The target was a cytokinin riboside 5'-monophosphate phosphoribohydrolase from unclassified Pelagibacteraceae, possibly a single domain of it. The site was a stretch of strands and loops beside a helix.

Target sequence: MKIKNSNHKVAIFCGSMFGSNKGYKDIAIKVTEYLSNKEYGIVYGGGENGLMGVVANTALKNKAHVTGIIPKFLDHRETIHHKVDELHITKTMEERKKKFLRLSDSFIALPGGGGTIEEIGLVLSALQLGIIKNKKFIIFNYNNYWSDLINQYQKVIAKGFAYKNFGDLMIECKNLSELKKVF

Starting minibinder, 72 residues: MKKLEWSEELIAAYKRSGEGEEAWKELHRELLREALKLFGDKEAAKEYFEDRLGPEENDEVVEEVLREFGLA

A model of the two together, with the target as the first chain:
């Protein structure tokens, strides 16, 4: 049997908590299962908690290559997922952000908190400035979770703080069927 | 593909890694020791350490640890 080589790695940004809607976990499983079955590699935040743990465990269960990127130990409550296939431990959060951009060929934001919002901003800024090129960025707007943020970015364009082509930097997917058209 | 399995010693070194520069360096010593055990080949272990386990490029810790192990 020829060893399959995963050439395309998808970063999945998501919450370190489960959130209040049972559907957040379900969509994290379904998105990750789909990507794993299409033989994409998975890059994520390196932790075991919340939706991050769901993504990592689902990918591992489906035999996808999993890369975790986690900072040095800063909090007793944080647990490292040391069973992933590849693990990068960074000295700073800045280094962690750079590794997400460098190690990933595309990006998906699932529901999440402030860290996920920061990562969305990171990728959009990097695409706008040309720091990364030809990398797809998907906002998975399950049950309108990201609608207010998407509307805020539309206002940024409408009020003249970005060119109209800024809207082309992200792809909104509202469900798995729409994600399948991209991947 | 070879995957490093985390020993109790490595887990403990990670949990101390936020305490200061010496603890951060000790984590990297332990990571390199485990890479050397895993591969048994210095060049393969160095590549694994630098690519998949080690600090960012131009970090003095990478250079110091590699020098301590005779790999730089």
């Amino acid at each position: 049997m020829k060893i399959k080589n995963s050439n395309h790695k998808v970063a999945i940004f998501c919450g370190s908590m489960f959130g209040s809607n049972k559907g957040y976990k379900d969509i994290a499983i379904k998105v990750t299962e789909y990507l794993s079955n299409k033989e994409y590699g998975i890059v994520y935040g390196g932790g075991e908690n919340g939706l991050m743990g769901v993504v990592a465990n689902t990918a591992l269960k489906n035999k996808a290559h999993v890369t975790g990127i986690i900072p040095k130990f800063l909090d007793h409550r944080e647990t490292i997922h040391h069973k992933v296939d590849e693990l990068h431990i960074t000295k700073t959060m800045e280094e962690r952000k750079k590794k997400f951009l460098r190690l990933s060929d595309s990006f998906i934001a699932l529901p999440g908190g402030g860290g996920t919002i920061e990562e969305i901003g990171l990728v959009l800024s990097a695409l706008q400035l040309g720091i990364i090129k030809n990398k797809k960025f998907i906002i998975f707007n399950y049950n309108n979770y990201w609608s207010d943020l998407i509307n805020q970015y539309q206002k940024v364009i409408a009020k003249g703080f970005a060119y109209k082509n800024f809207g082309d930097l992200m792809i909104e997917c509202k469900n798995l069927s729409e994600l399948k058209k991209v991947f | 593909m070879k995957k490093l399995e985390w020993s109790e010693e490595l887990i403990a070194a990670y949990k101390r890694s936020g305490e200061g520069e010496e603890a951060w360096k000790e984590l990297h010593r332990e990571l390199l020791r485990e890479a050397l055990k895993l591969f048994g080949d210095k060049e393969a272990a160095k590549e694994y350490f630098e690519d998949r386990l080690g600090p960012e490029e131009n970090d003095e810790v990478v250079e110091e640890v590699l020098r301590e192990f005779g790999l730089a």

Initially, binder Trp6, Tyr14, Trp24 and Leu27 gathered around target Ile89, with salt bridges elsewhere along the interface. All structures and changes in binding here were computed, not measured.

## Mutant 1

The mutant with phenylalanine in place of both Trp6 and Tyr14 was predicted to bind far less avidly than the starting design, which remained the current lead. Both original rings had rested on target Ile80 and Ile89, and Tyr14 had hydrogen-bonded to the backbone of target Pro71. Phenylalanine lacks tyrosine's hydroxyl and tryptophan's breadth, but no reliable complex emerged to show which mattered.

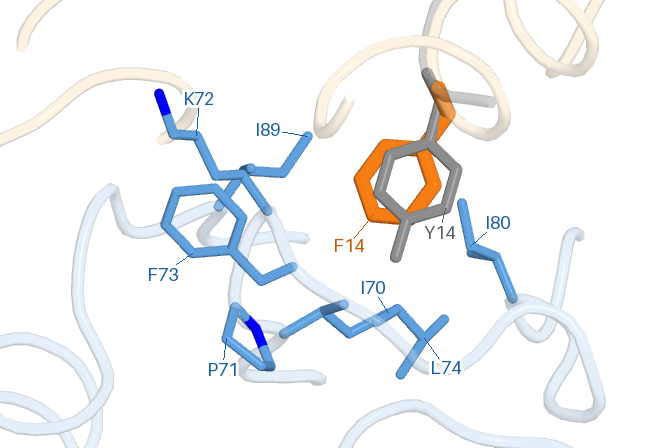
Phenylalanine (orange) in place of Tyr14 (gray), with target residues including Pro71, Ile80 and Ile89 in blue. In every panel, a dashed line is a polar contact in that particular model; the description keeps to bonds found in a majority of the models.

## Mutant 2

With tryptophan in place of Lys15, the variant was a much weaker predicted binder than the current lead. Lysine had only grazed target Phe73. The mutant could not be placed confidently, perhaps because the bulky indole did not fit.

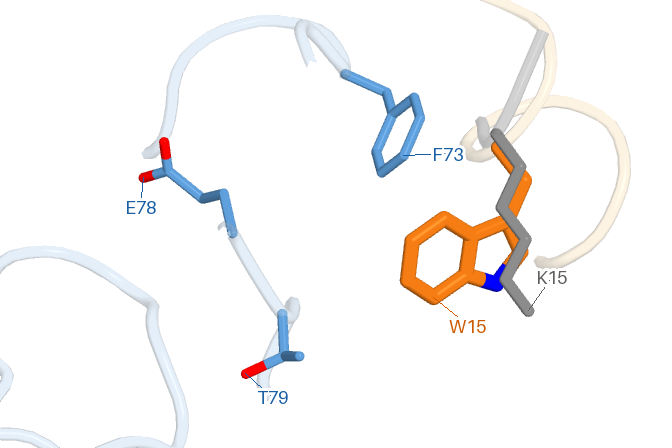
Tryptophan in place of Lys15, with target Phe73, Glu78 and Thr79.

## Mutant 3

Proline in place of Tyr14 looked far worse for modelled binding than the current lead. Tyrosine had lain against target Lys72, Phe73, Ile80 and Ile89; the mutant found no dependable pose. Losing the ring and straining the first helix could both have contributed.

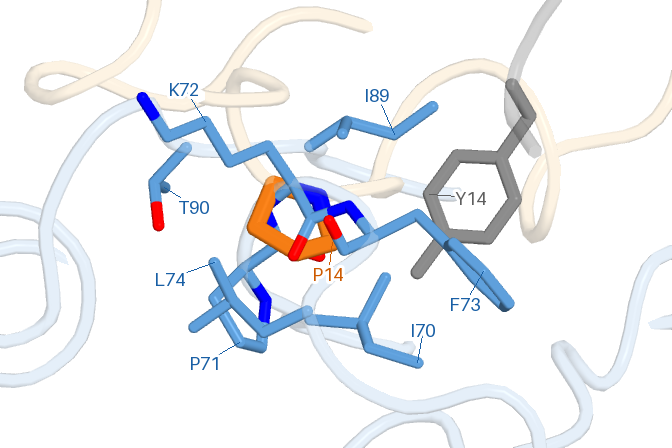
Proline in place of Tyr14, overlaid on the earlier pose, with target Pro71, Phe73 and Ile89.

## Mutant 4

Introducing phenylalanine in place of Leu31 improved predicted binding, and this mutant became the current lead. Leucine, in the second helix, had brushed target Ile89, whereas phenylalanine made no lasting contact. The benefit was probably indirect: binder Arg52 gained packing against target His88 and a backbone-to-backbone hydrogen bond with Ile89, while binder Asp51 gained a backbone hydrogen bond to target Lys99.

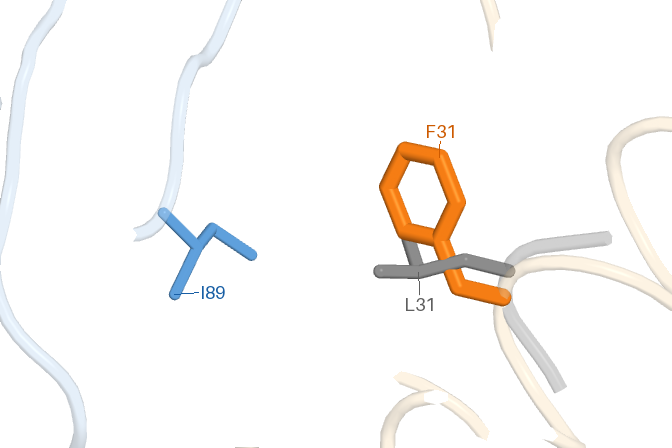
Phenylalanine in place of Leu31, with target Ile89.

## Mutant 5

The mutant with arginine in place of Lys3 and proline in place of Arg52 was expected to bind far less avidly than the current lead. Lys3 had contacted target Lys83 and Asp85, and Arg52 had paired its backbone with target Ile89. No convincing complex formed. Proline, lacking an amide hydrogen, may have disrupted that pairing, though its effect was not isolated.

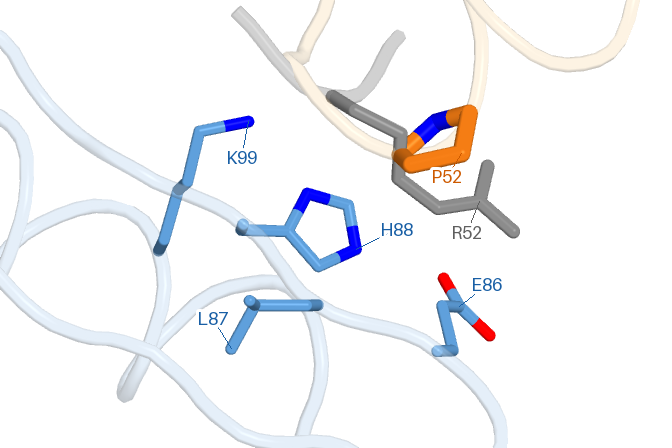
Proline in place of Arg52, with target Glu86, Leu87 and His88.

## Mutant 6

Lysine in place of Glu5, valine in place of Lys15, proline in place of Asp51 and phenylalanine in place of Leu53 gave a predicted binder roughly equivalent to the current lead, which was retained. Valine packed against target Phe73, proline kept the backbone bonds to target His88 and Lys99, phenylalanine stayed on target Ile89, and lysine made no stable contact. Binder Gly18 lost its hydrogen bond to target Phe73, so gains and losses may have cancelled.

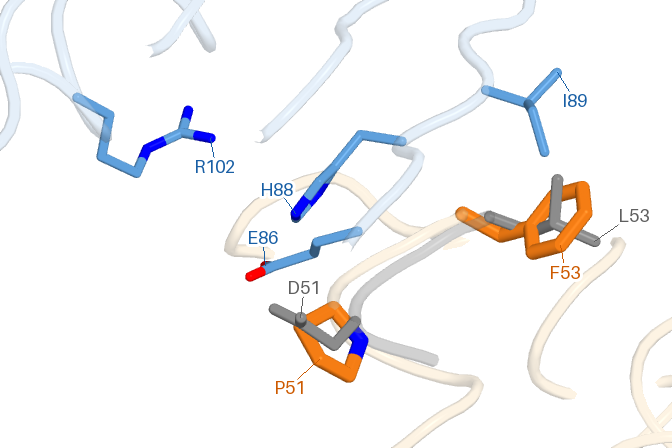
Proline in place of Asp51 and phenylalanine in place of Leu53, with target His88 and Ile89.

## Mutant 7

With asparagine in place of Met1 and lysine in place of Glu57, the modelled variant looked like a better binder and became the current lead. The binder's first residue shifted from target His65 to the target's own Met1. Loop position 57 gave up a salt bridge to target Lys98 without a replacement. These contacts did not explain the gain.

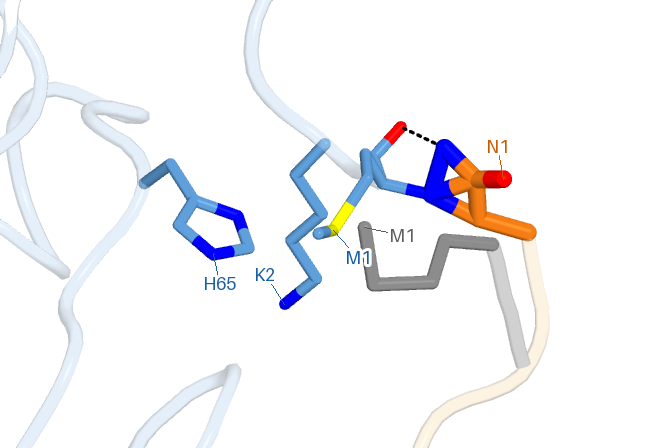
Asparagine in place of binder Met1, with target Met1, Lys2 and His65.

## Mutant 8

Introducing arginine in place of Tyr14 and lysine in place of Gly18 severely impaired predicted binding relative to the current lead. Tyrosine had nestled among target Ile70, Phe73, Ile80 and Ile89, while glycine had skimmed target Lys72 and Phe73. The pose became uncertain; long cationic side chains plausibly suited this largely nonpolar patch poorly.

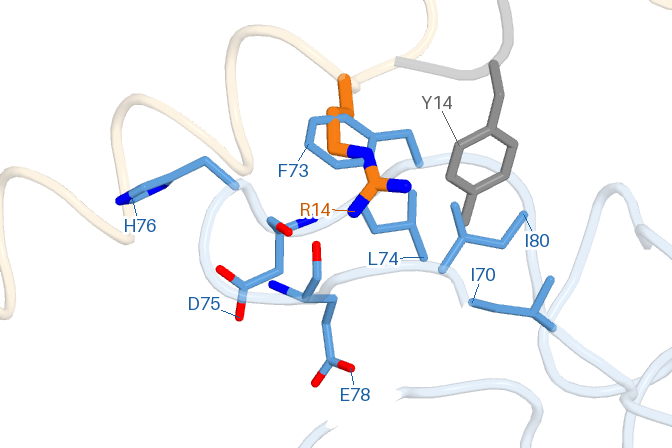
Arginine in place of Tyr14, overlaid on the earlier pose, with target Ile70, Phe73 and Ile80.

## Mutant 9

The mutant with tyrosine in place of Arg52 and methionine in place of Glu56 was predicted to bind much less avidly than the current lead. Tyrosine touched target Glu86 and Leu87 but lost the His88 packing and Ile89 backbone bond. Uncharged methionine could not keep glutamate's salt bridge to target Arg102. Either loss could have been responsible.

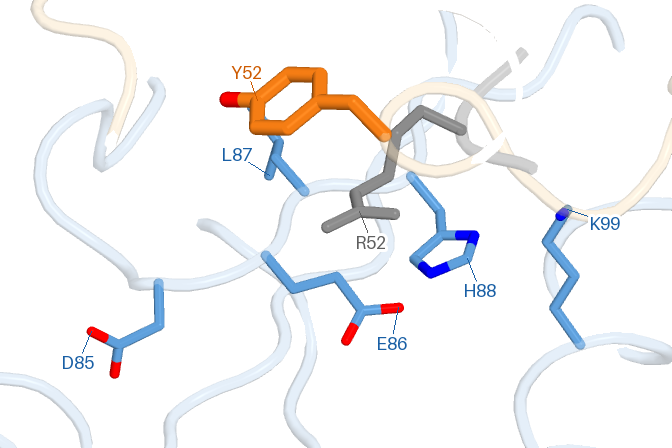
Tyrosine in place of Arg52, with target Glu86, Leu87 and His88.

## Mutant 10

Threonine in place of both Lys15 and Leu27, isoleucine in place of Gly18 and glycine in place of Glu56 made a far weaker computed binder than the current lead. The original residues had reached target Phe73, Ile89 and Arg102, spanning the site. Without a trustworthy pose, no single edit could be blamed.

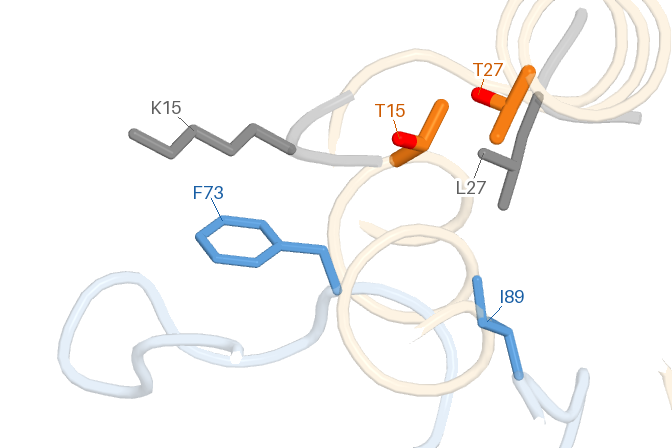
Threonine in place of Leu27 and Lys15, overlaid on the earlier pose, with target Phe73 and Ile89.

## Mutant 11

With phenylalanine in place of Leu27, the modelled variant looked like a much worse binder than the current lead. Both side chains met target Ile89 from the second helix, and binder Arg52 even gained a salt bridge to target Glu86. The contacts left the drop unexplained.

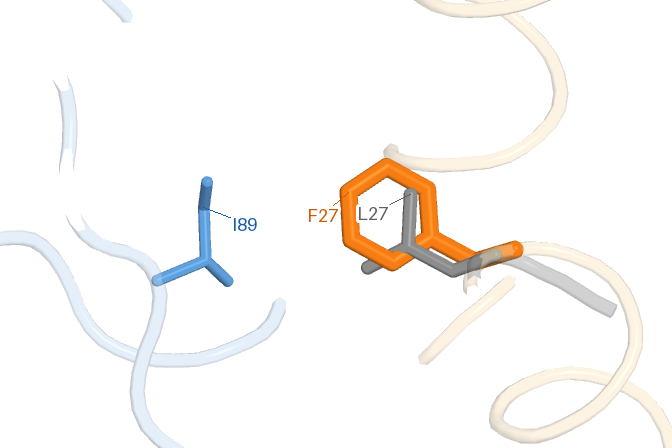
Phenylalanine in place of Leu27, with target Ile89.

## Mutant 12

Introducing isoleucine in place of Lys3 and serine in place of Trp24 into the current lead sharply impaired predicted binding. Lysine had formed a salt bridge with target Asp85, and tryptophan had covered target Lys72, Ile89, Thr90 and Lys91. No credible pose remained, presumably through loss of the charge, the broad ring or both.

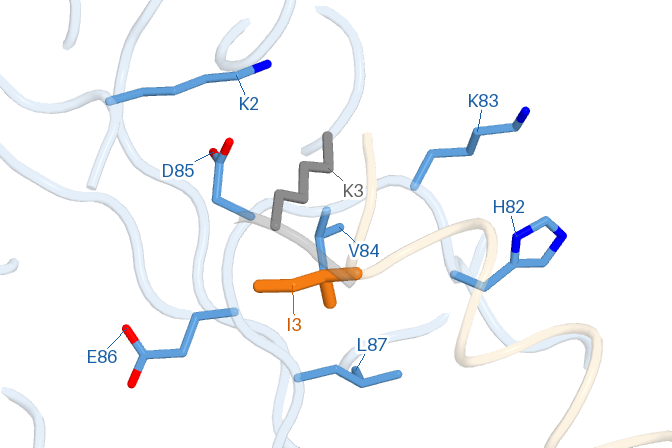
Isoleucine in place of Lys3, overlaid on the earlier pose, with target Lys83 and Asp85.

## Mutant 13

The mutant with tyrosine in place of Lys15, phenylalanine in place of Leu27, valine in place of Leu53 and aspartate in place of Lys57 was expected to bind more avidly, and became the current lead. Where lysine had grazed target Phe73, tyrosine packed against Phe73, Thr79 and Ile80 and hydrogen-bonded to the Ile80 backbone. Phe27 stayed on target Ile89, Val53 eased away from it, and Asp57 held no steady contact. Binder Arg52 gained a salt bridge to target Glu86, while binder Lys3 lost its own. The smaller valine may have made room for Phe27, which had been harmful alone.

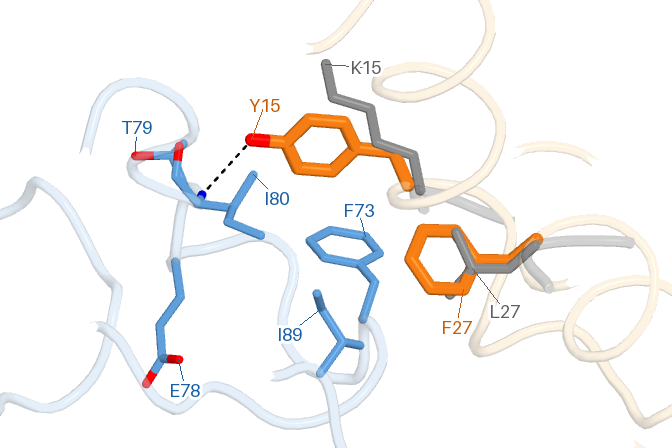
Tyrosine in place of Lys15 and phenylalanine in place of Leu27, with target Phe73, Thr79, Ile80 and Ile89.

## Mutant 14

Arginine in place of Lys3, threonine in place of Ile11, lysine in place of Ser17 and tyrosine in place of Asp51 gave a much weaker predicted binder than the current lead. Ile11 had leaned on target His82, and the others had hydrogen-bonded to target Lys83, Phe73, His88 and Lys99. The complex was too uncertain to reveal a cause.

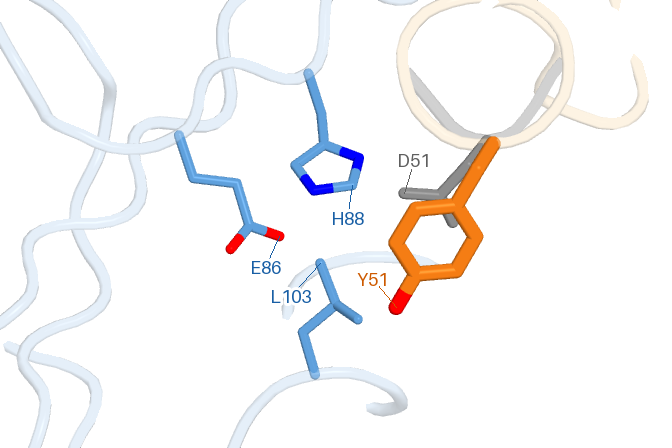
Tyrosine in place of Asp51, overlaid on the earlier pose, with target Glu86, His88 and Leu103.

## Mutant 15

With aspartate in place of Tyr15 and glutamine in place of Asp57, the modelled variant looked far worse than the current lead. Aspartate kept none of tyrosine's contacts, and binder Arg52 lost its salt bridge to target Glu86. Position 57 had no stable partner either way, making tyrosine's removal the likelier cause.

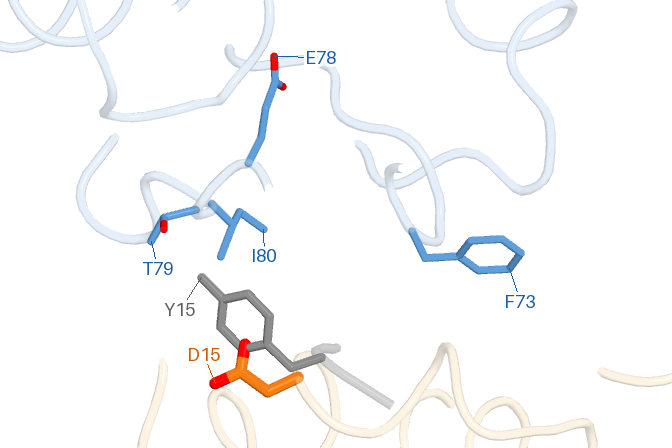
Aspartate in place of Tyr15, with target Phe73, Glu78 and Ile80.

## Mutant 16

Introducing proline in place of Ser17 and glutamate in place of Asp51 into the current lead greatly impaired computed binding. Serine had hydrogen-bonded to the backbone of target Phe73, and aspartate had sat near target Glu86. No reliable pose was found. Proline may have distorted the first helix, or the longer acid may have increased charge repulsion.

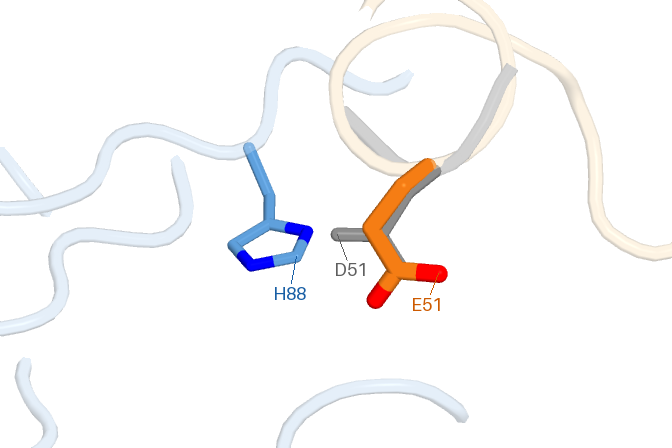
Glutamate in place of Asp51, with target His88.

## What the predictions favored

Mutant 13 was best overall, with far better predicted binding than the start. It carried Asn1, Tyr15, Phe27, Phe31, Val53 and Asp57.

Final sequence: NKKLEWSEELIAAYYRSGEGEEAWKEFHREFLREALKLFGDKEAAKEYFEDRVGPEDNDEVVEEVLREFGLA

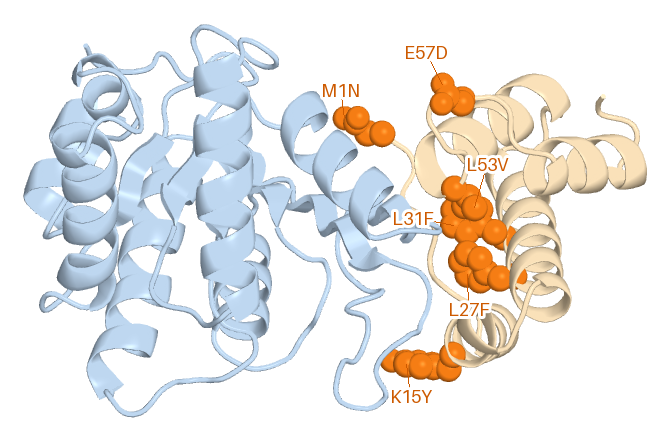
The final complex, with the target pale blue, the binder pale orange and side chains differing from the start as orange spheres.

The predictions favored aromatic binder residues over target Phe73, Ile80 and Ile89: tryptophans at 6 and 24, and tyrosines at 14 and 15 that both packed and hydrogen-bonded to the target backbone. Phe31 helped without steady contact, whereas Phe27 was accepted only alongside other edits.

Around that core, they favored small Ser17 and Gly18 against the backbone of target Phe73, Lys3 beside target Lys83 and Asp85, backbone hydrogen bonds from binder positions 51 and 52, and salt bridges from Arg52 and Glu56 to target Glu86 and Arg102, respectively.

They disfavored proline at 14 and tryptophan at 15. Combined edits also argued, less directly, against other replacements of Tyr14, shrinking either tryptophan, aspartate at 15, and substitutions at 3, 17, 18, 52 or 56.